Target, a MoaD/ThiS family protein from a Candidatus Bathyarchaeota archaeon: MLRVKVVLFGHLREAVGCKELEIENLNITQVNDVIDFLKNKFPNFKEILGKLAPGEAIAILVNNKVALKNAELKNGDEVVLIPPISGG

Starting nanobody: QVQLQESGGGLVQAGGSLRLSCAASGQTSSIQGMGWFRQAPGKEREFVALIFRSSGTTYYADSVQGRFTISRDNAETTVYLQMNSLKPEDTAVYYCAALARVAGSSDDLLAYWGQGTQVTVSS

Computed backbone of the complex, before any changes:
């Protein structure tokens, strides 16, 4: 079972209801899986990502390093999600 | 290709201020944001601040919130980091980063990095 810490910035915090959370799940192996988990659990998170303009992207950090969505995660990793805009 | 040139690092007493600059050149049209990361000796590189190009929205690591301010010039090719109330813990090599879209990906960003500028805060 993979345990990862997720840190949220901007209005993603309000969408999830916290600044940070831990996710424990056997189906999480990449950053994409964390994003999909959050989309499925938090409708407002899904809505924010759906409203991004074409070509806008979330900045992703894994253990304080810039990462792609296909970056693999290890137990204890920290994933930081930073949205490109707050409203639009 | 994007090239980044930092300047403004140096030695400063605790409680003092420094202003870092980073100029981007080359094919800058793919850049969505610019920011600063830092690496202290024996530690991993950590996020400091980010500014998104089109919106001007800024984000800061908790450890620097309220003390550091990221800004940009009107042409959006140079970013600045104003560092106030400096602490010995802020001692690090500071790297400028430009976050650019990946060709063939709808929403991924890659980083281009500068060479780094040393900031040393003495107690």
């Amino acid at each position: 079972m993979l345990r990862v810490k997720v840190v949220l910035f901007g209005h993603l915090r309000e969408a999830v209801g916290c600044k940070e959370l831990e996710i424990e799940n056997l189906n999480i192996t990449q950053v994409n899986d964390v994003i999909d988990f959050l989309k499925n659990k938090f409708p407002n998170f899904k809505e924010i990502l759906g409203k991004l303009a074409p070509g806008e992207a979330i900045a992703i950090l894994v253990n304080n390093k810039v990462a792609l969505k296909n970056a693999e995660l290890k137990n204890g990793d920290e994933v930081v999600l930073i949205p490109p805009i707050s409203g639009g | 290709q994007v090239q980044l040139q930092e300047s403004g690092g140096g030695l400063v007493q605790a409680g003092g201020s420094l202003r870092l600059s980073c100029a981007a050149s080359g094919q800058t049209s793919s850049i969505q944001g610019m920011g600063w990361f830092r690496q202290a000796p024996g530690k991993e590189r950590e996020f400091v601040a980010l500014i998104f190009r089109s919106s001007g929205t800024t984000y800061y690591a908790d450890s620097v919130q309220g003390r550091f301010t990221i800004s940009r010039d009107n042409a959006e090719t140079t970013v600045y980091l104003q560092m106030n109330s400096l602490k010995p813990e802020d001692t690090a090599v500071y790297y400028c980063a430009a976050l650019a879209r990946v060709a063939g990906s709808s929403d991924d960003l890659l980083a281009y990095w500068g060479q780094g500028t040393q900031v040393t805060v003495s107690s």

The site on the target combines the strand residues Ala59, Leu61 and Ile82 with loops bearing Phe9, Gly55 to Ala57, Val66 to Lys69 and Pro83 to Ser86. The nanobody binder meets it with all three CDR loops and part of its framework. Numbering runs sequentially along each chain, not by an antibody scheme. Every structure and binding effect here is computed; none is measured.

## Round 1: position 59

Q: The binder's Tyr59, in CDR2, rests against the target's Phe9, Gly10, Ile82 and Pro83 and hydrogen-bonds to Pro83's backbone. What follows from changing tyrosine 59 to aspartate?

A: Computed binding goes down sharply, and no reliable complex emerges. A short, charged side chain probably cannot replace a ring on this nonpolar patch.

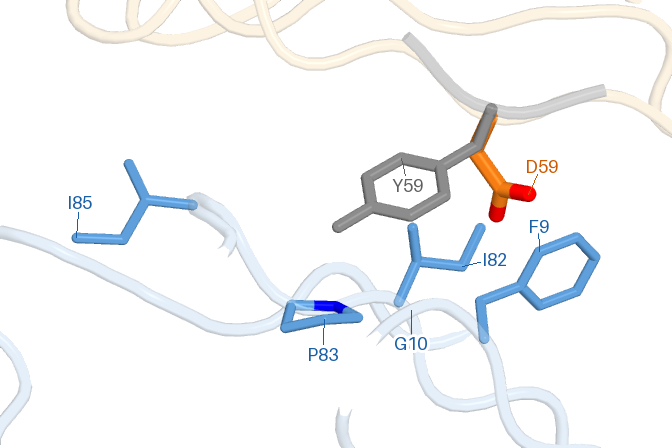
Tyrosine 59 to aspartate, overlaid on the earlier pose near the target's Phe9, Ile82 and Pro83, with the old side chain gray, the new one orange and target residues blue. Here and below, any dashes link polar atoms that lie close in one sampled model; the description keeps to bonds found in a majority of the models.

## Round 2: position 57

Q: Thr57, in the binder's CDR2, grazes the target's Pro84, Ile85 and Ser86. How does threonine 57 to arginine fare?

A: It ranks about the same and is not kept. Arginine only brushes the target's Pro84 and Ile85, and its charge apparently finds no partner.

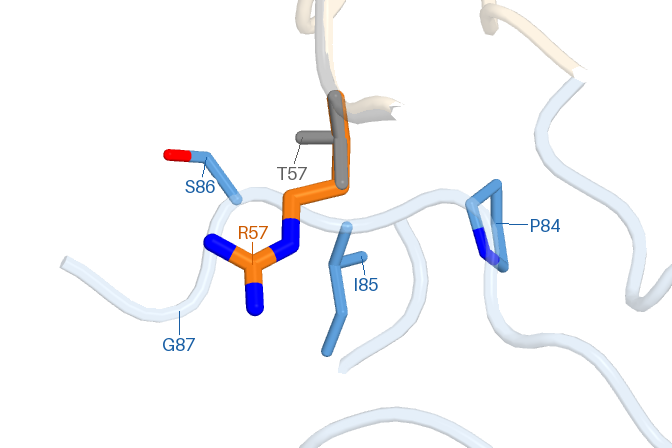
Threonine 57 to arginine beside the target's Pro84 to Gly87.

## Round 3: position 52

Q: The binder's Phe52, in CDR2, lies against the target's Pro83 and Pro84. What does phenylalanine 52 to leucine do?

A: The variant is a far poorer predicted binder, with no dependable pose. Aromatic faces stack well on proline rings, which branched leucine probably cannot imitate.

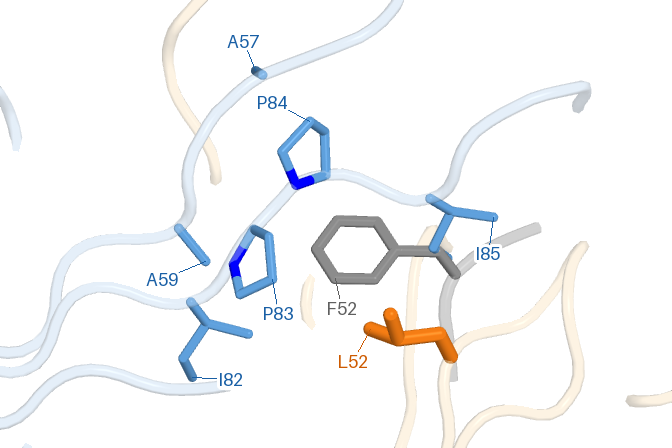
Phenylalanine 52 to leucine near the target's Ile82, Pro83 and Pro84.

## Round 4: position 99

Q: Leu99, in the binder's CDR3, contacts the target's Val66. What comes of leucine 99 to phenylalanine?

A: Predicted affinity is much lower, and the binder's placement becomes uncertain. The space may suit leucine's shape too closely to admit a rigid ring.

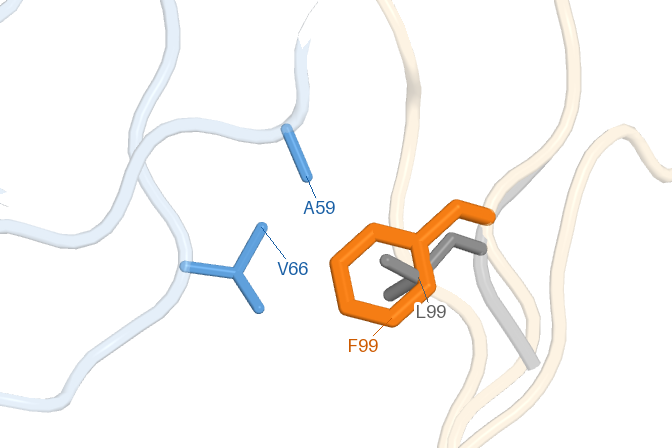
Leucine 99 to phenylalanine by the target's Ala59 and Val66.

## Round 5: positions 50 and 55

Q: In the binder's CDR2, Leu50 touches the target's Ile82, and Ser55 hydrogen-bonds to the backbone of the target's Pro84. What about leucine 50 to tyrosine with serine 55 to leucine?

A: The pair ranks far worse and yields no convincing pose. Tyrosine may crowd the interface, and leucine has no hydroxyl to donate, but the effects cannot be separated.

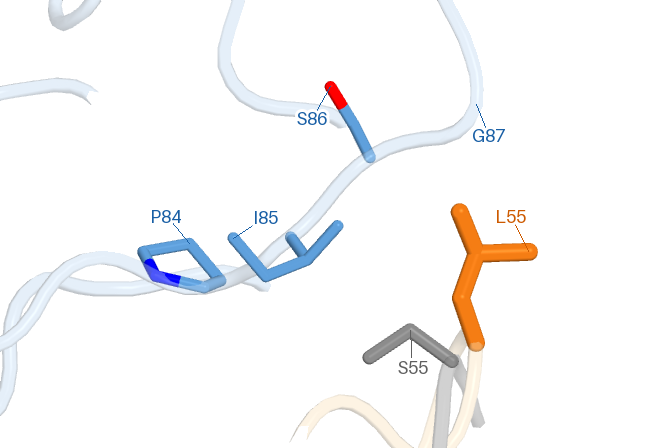
Serine 55 to leucine beside the target's Pro84 to Gly87.

## Round 6: positions 99 and 109

Q: The binder's Leu99 meets the target's Val66, while Leu109, also in CDR3, covers the target's Ala57 and Ala59. How do leucine 99 to glutamate and leucine 109 to glycine fare together?

A: Computed binding goes down steeply, leaving no trustworthy complex. Either edit could spoil the nonpolar fit, one by introducing charge and the other by removing a side chain.

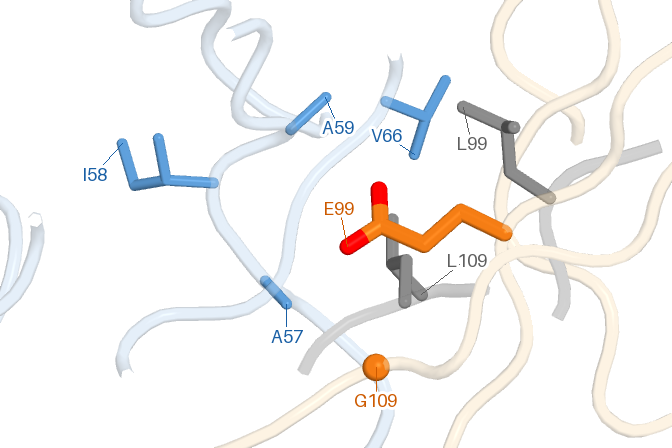
Leucine 99 to glutamate and leucine 109 to glycine near the target's Ala57, Ala59 and Val66.

## Round 7: position 52

Q: With the binder's Phe52 lying on the target's Pro83 and Pro84, what does phenylalanine 52 to tyrosine bring?

A: Predicted affinity is essentially unchanged, so phenylalanine stays. Tyrosine keeps the proline contacts and hydrogen-bonds to the target's backbone at Ala59 and Ile82. Those bonds may merely repay the cost of taking its hydroxyl out of water.

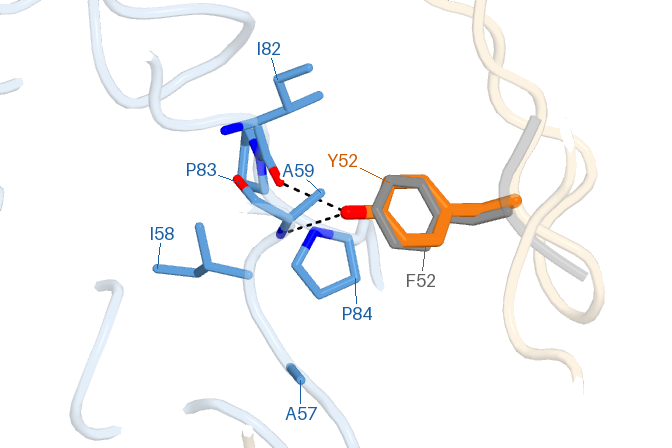
Phenylalanine 52 to tyrosine among the target's Ala59, Ile82, Pro83 and Pro84.

## Round 8: position 57

Q: The binder's Thr57 skims the target's Pro84 to Ser86. What happens on changing threonine 57 to glutamine?

A: The variant is predicted to bind more tightly and becomes the current lead. Glutamine only grazes the target's Pro84 and Ser86. Nearby, the binder's Phe52 gains contact with the target's Ile82, while Tyr59 loses the target's Gly10. The benefit may be indirect, since glutamine's own contacts do not explain it.

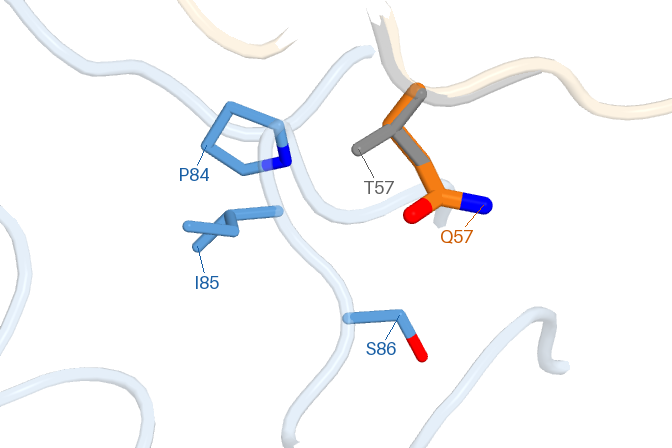
Threonine 57 to glutamine beside the target's Pro84, Ile85 and Ser86.

## Round 9: position 107

Q: Asp107, in the binder's CDR3, forms a salt bridge with the target's Lys69. What is the effect of aspartate 107 to serine?

A: Computed binding holds roughly level, and the current lead keeps aspartate. Serine hydrogen-bonds to the same lysine, suggesting that a neutral polar partner suffices.

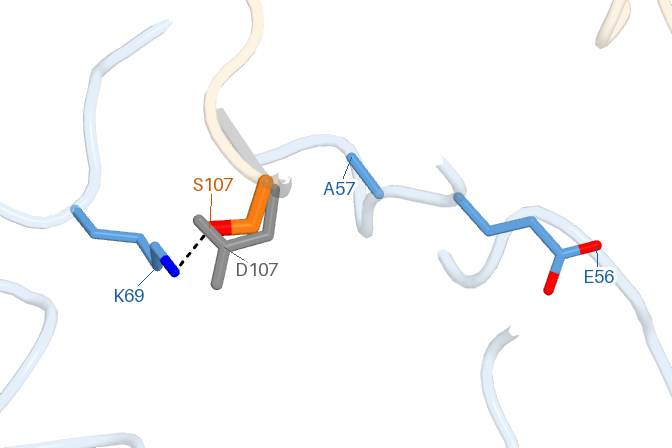
Aspartate 107 to serine near the target's Glu56, Ala57 and Lys69.

## Round 10: position 101

Q: Arg101, in the binder's CDR3, leans on the target's Gly55. How does arginine 101 to proline compare?

A: It is a better predicted binder and takes over as the current lead. Proline makes no lasting target contact. The binder's Gln32 now lies against the target's Gly55, while Leu109 loses the target's Ala59. Proline restricts the backbone, so it may steady CDR3 in a useful shape.

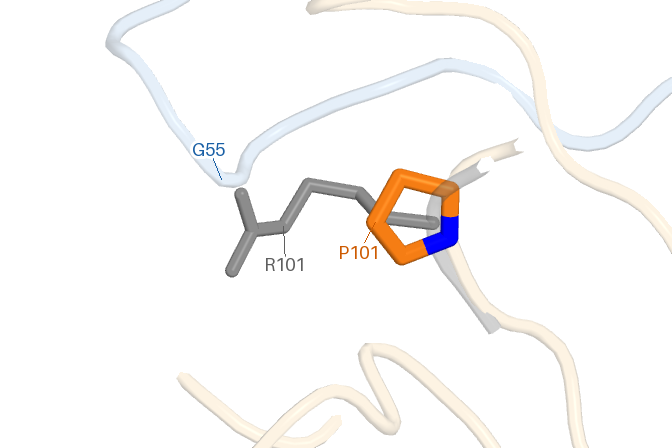
Arginine 101 to proline by the target's Gly55.

## Round 11: position 59

Q: The binder's Tyr59 contacts the target's Phe9, Ile82 and Pro83 and hydrogen-bonds to Pro83's backbone. What does tyrosine 59 to asparagine do?

A: Predicted affinity is lower, and the edit is dropped. Asparagine retains only the Ile82 contact, though the binder's Gln57 gains the target's Pro84. Since both aspartate and neutral asparagine fall short, the ring's size and reach probably matter.

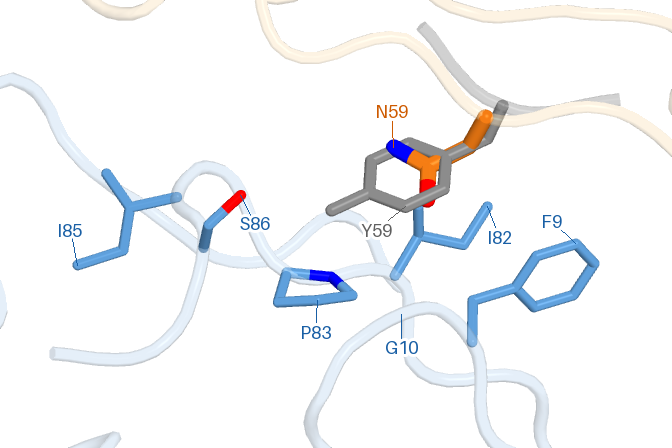
Tyrosine 59 to asparagine near the target's Phe9, Ile82 and Pro83.

## Round 12: positions 57 and 107

Q: In the current lead, Gln57 contacts the target's Ser86, and Asp107 holds the target's Lys69 by a salt bridge and a backbone hydrogen bond. What about glutamine 57 to threonine with aspartate 107 to glycine?

A: This variant ranks worse. Threonine still meets Ser86, but glycine loses the hold on Lys69, although the binder's Ser106 picks up a backbone bond there. The binder's Gln32 also loses the target's Gly55 and Ala57. Undoing the round 8 edit and removing a polar side chain may both contribute.

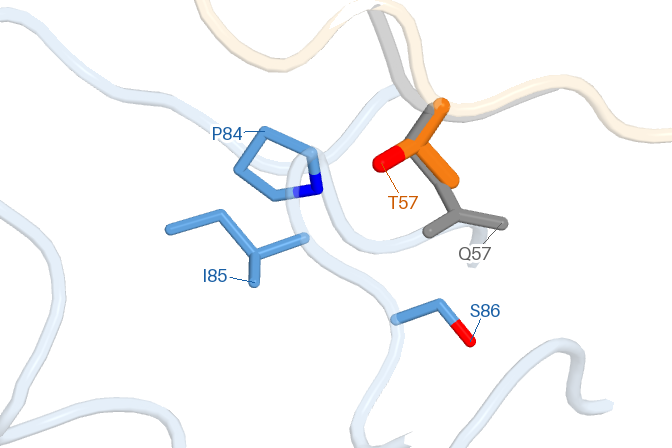
Glutamine 57 to threonine beside the target's Pro84, Ile85 and Ser86.

## Round 13: positions 55 and 110

Q: The binder's Ser55 bonds to the target's Pro84 backbone and touches Ile85, while Leu110, in CDR3, brushes the target's Val66 and Leu68. What follows from serine 55 to glycine with leucine 110 to phenylalanine?

A: The design is predicted to bind much more weakly. Neither new residue keeps a stable target contact. Losing serine's hydrogen bond is a plausible cause, but the added ring could share responsibility.

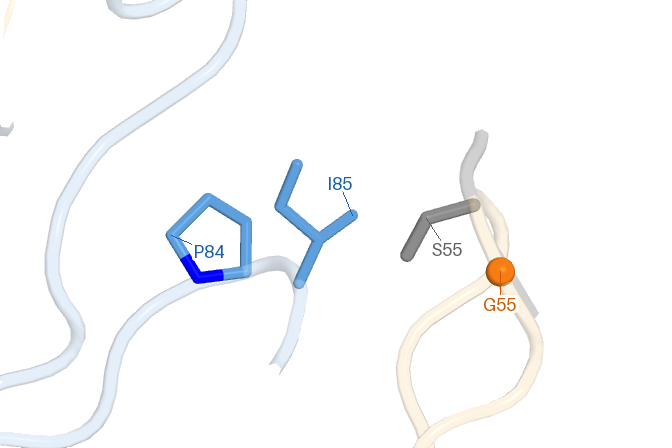
Serine 55 to glycine by the target's Pro84 and Ile85.

## Round 14: positions 54 and 102

Q: Ser54, in the binder's CDR2, grazes the target's Glu56, and Val102, in CDR3, grazes the target's Leu68. How do serine 54 to lysine and valine 102 to lysine fare?

A: Computed binding goes up, and both edits join the current lead. Lys54 settles against Glu56, and Lys102 against Leu68. Longer side chains probably close these gaps, and Lys54's charge may suit the glutamate, though no salt bridge appears. Neither edit can be credited alone.

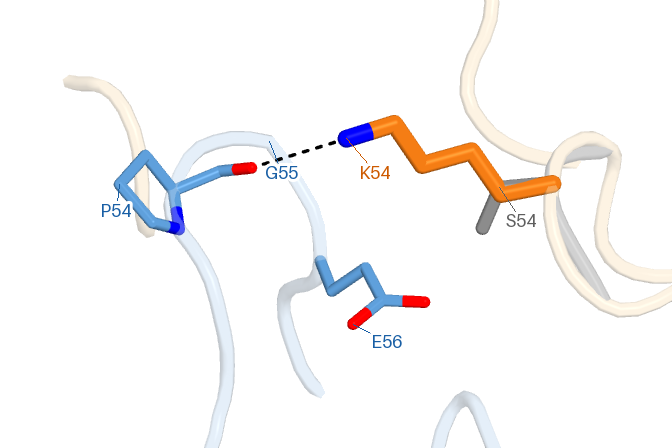
Serine 54 to lysine near the target's Pro54, Gly55 and Glu56.

## Round 15: positions 106 and 109

Q: In the binder's CDR3, Ser106 lightly touches the target's Ala57, and Leu109 rests on it. What comes of serine 106 to leucine with leucine 109 to valine?

A: The result is a much poorer predicted binder. Valine still reaches Ala57, and the new leucine skims the target's Pro54 to Ala57. The binder's Lys54 gains a salt bridge to the target's Glu56, but Gln32 loses the target's Gly55, and Leu99 the target's Val66. Together the edits may shift how CDR3 sits.

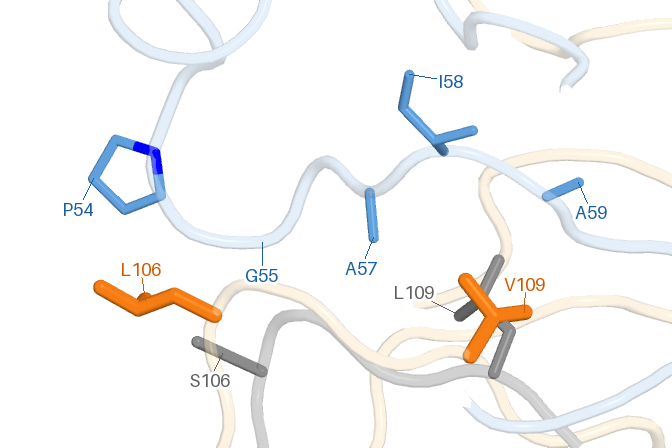
Serine 106 to leucine and leucine 109 to valine near the target's Gly55, Ala57 and Ala59.

## Round 16: positions 32 and 52

Q: Gln32, in the binder's CDR1, touches the target's Gly55 and hydrogen-bonds to Ala57's backbone. The binder's Phe52 contacts the target's Ala59 and Ile82 to Pro84. What about glutamine 32 to alanine with phenylalanine 52 to tryptophan?

A: Predicted affinity is far lower. Alanine falls out of contact, and tryptophan bonds to Pro83's backbone but loses Ile82. The binder's Lys54 and Asp107 also give up interactions. The missing amide, the bulkier ring or both could be responsible.

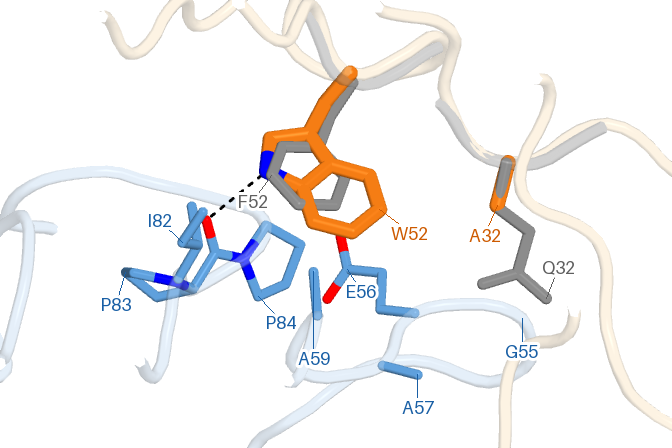
Glutamine 32 to alanine and phenylalanine 52 to tryptophan near the target's Gly55, Ala57, Ile82 and Pro83.

## Round 17: position 58

Q: Thr58, in the binder's CDR2, has no persistent target contact. What does threonine 58 to alanine do?

A: The ranking hardly moves, and threonine stays. Alanine makes no lasting contact either, so this side chain probably contributes little.

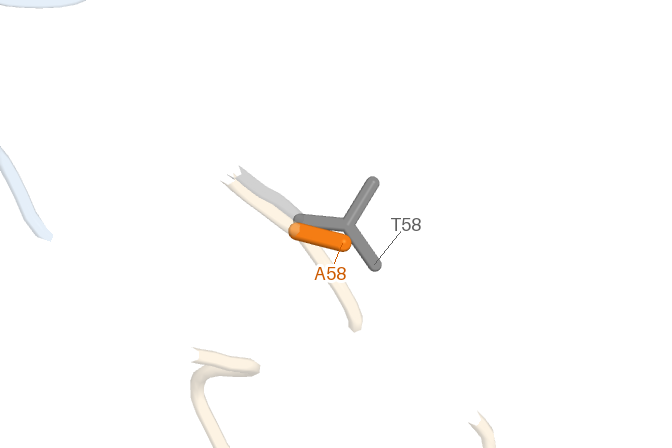
Threonine 58 to alanine, with no target residue close enough to draw.

## Round 18: position 108

Q: Asp108, in the binder's CDR3, contacts the target's Leu68 and Lys69 and hydrogen-bonds to Lys69's backbone. How does aspartate 108 to valine compare?

A: It ranks far worse, with no credible pose. Valine's side chain cannot accept a hydrogen bond, which probably costs the loop an anchor.

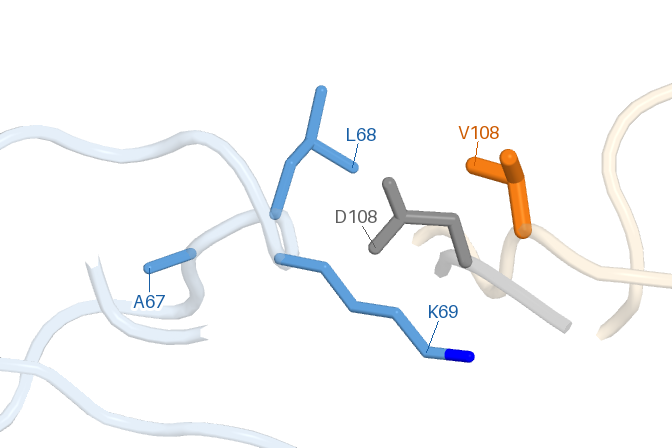
Aspartate 108 to valine beside the target's Ala67, Leu68 and Lys69.

## Round 19: position 109

Q: The binder's Leu109 sits against the target's Ala57. What happens on changing leucine 109 to phenylalanine?

A: Computed binding goes down markedly. The ring reaches the target's Ala57 and Ala59, but the binder's Gln32 loses the target's Gly55, as in round 15. Departing from leucine's shape may disturb neighboring contacts.

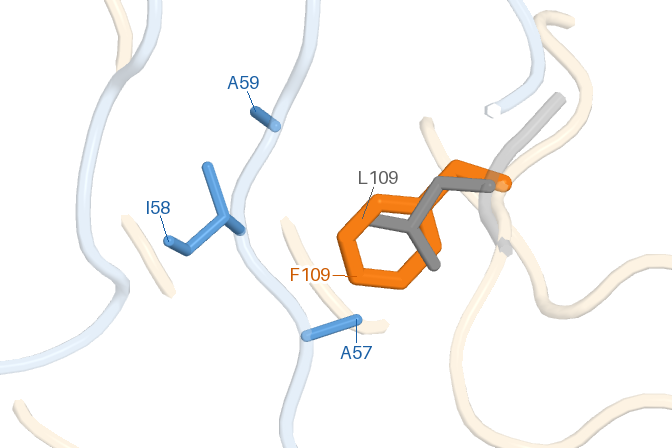
Leucine 109 to phenylalanine by the target's Ala57, Ile58 and Ala59.

## What the target wants

The best design comes from round 14 and ranks far better than the start, with a confidently modelled interface. It carries serine 54 to lysine, threonine 57 to glutamine, arginine 101 to proline and valine 102 to lysine.

Its sequence: QVQLQESGGGLVQAGGSLRLSCAASGQTSSIQGMGWFRQAPGKEREFVALIFRKSGQTYYADSVQGRFTISRDNAETTVYLQMNSLKPEDTAVYYCAALAPKAGSSDDLLAYWGQGTQVTVSS

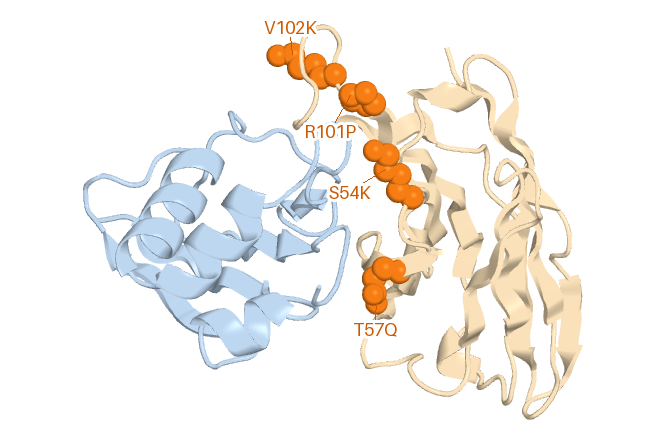
The final complex, with the target pale blue, the binder pale orange and the changed side chains as orange spheres.

The predictions favor aromatic cover for the target's Phe9 and Ile82 to Pro84: tyrosine at binder position 59 and phenylalanine or tyrosine at 52. Leucines at binder positions 99 and 109 suit the target's Val66 and Ala57. The binder's Phe37, Phe47 and Leu50 complete the nonpolar surface, though none is tested alone.

Around that core, the predictions favor polar partners for the target's backbone, chiefly the binder's Asp108 and probably Gln32 and Ser55, which are changed only in pairs. Binder position 107 accepts aspartate or serine. At the edges, glutamine at 57, proline at 101 and the paired lysines at 54 and 102 raise computed binding.

They argue against short polar residues at binder position 59, leucine at 52, phenylalanine at 99 or 109, and valine at 108. Extra bulk or an added contact is no guarantee of higher predicted affinity when it disturbs the existing fit.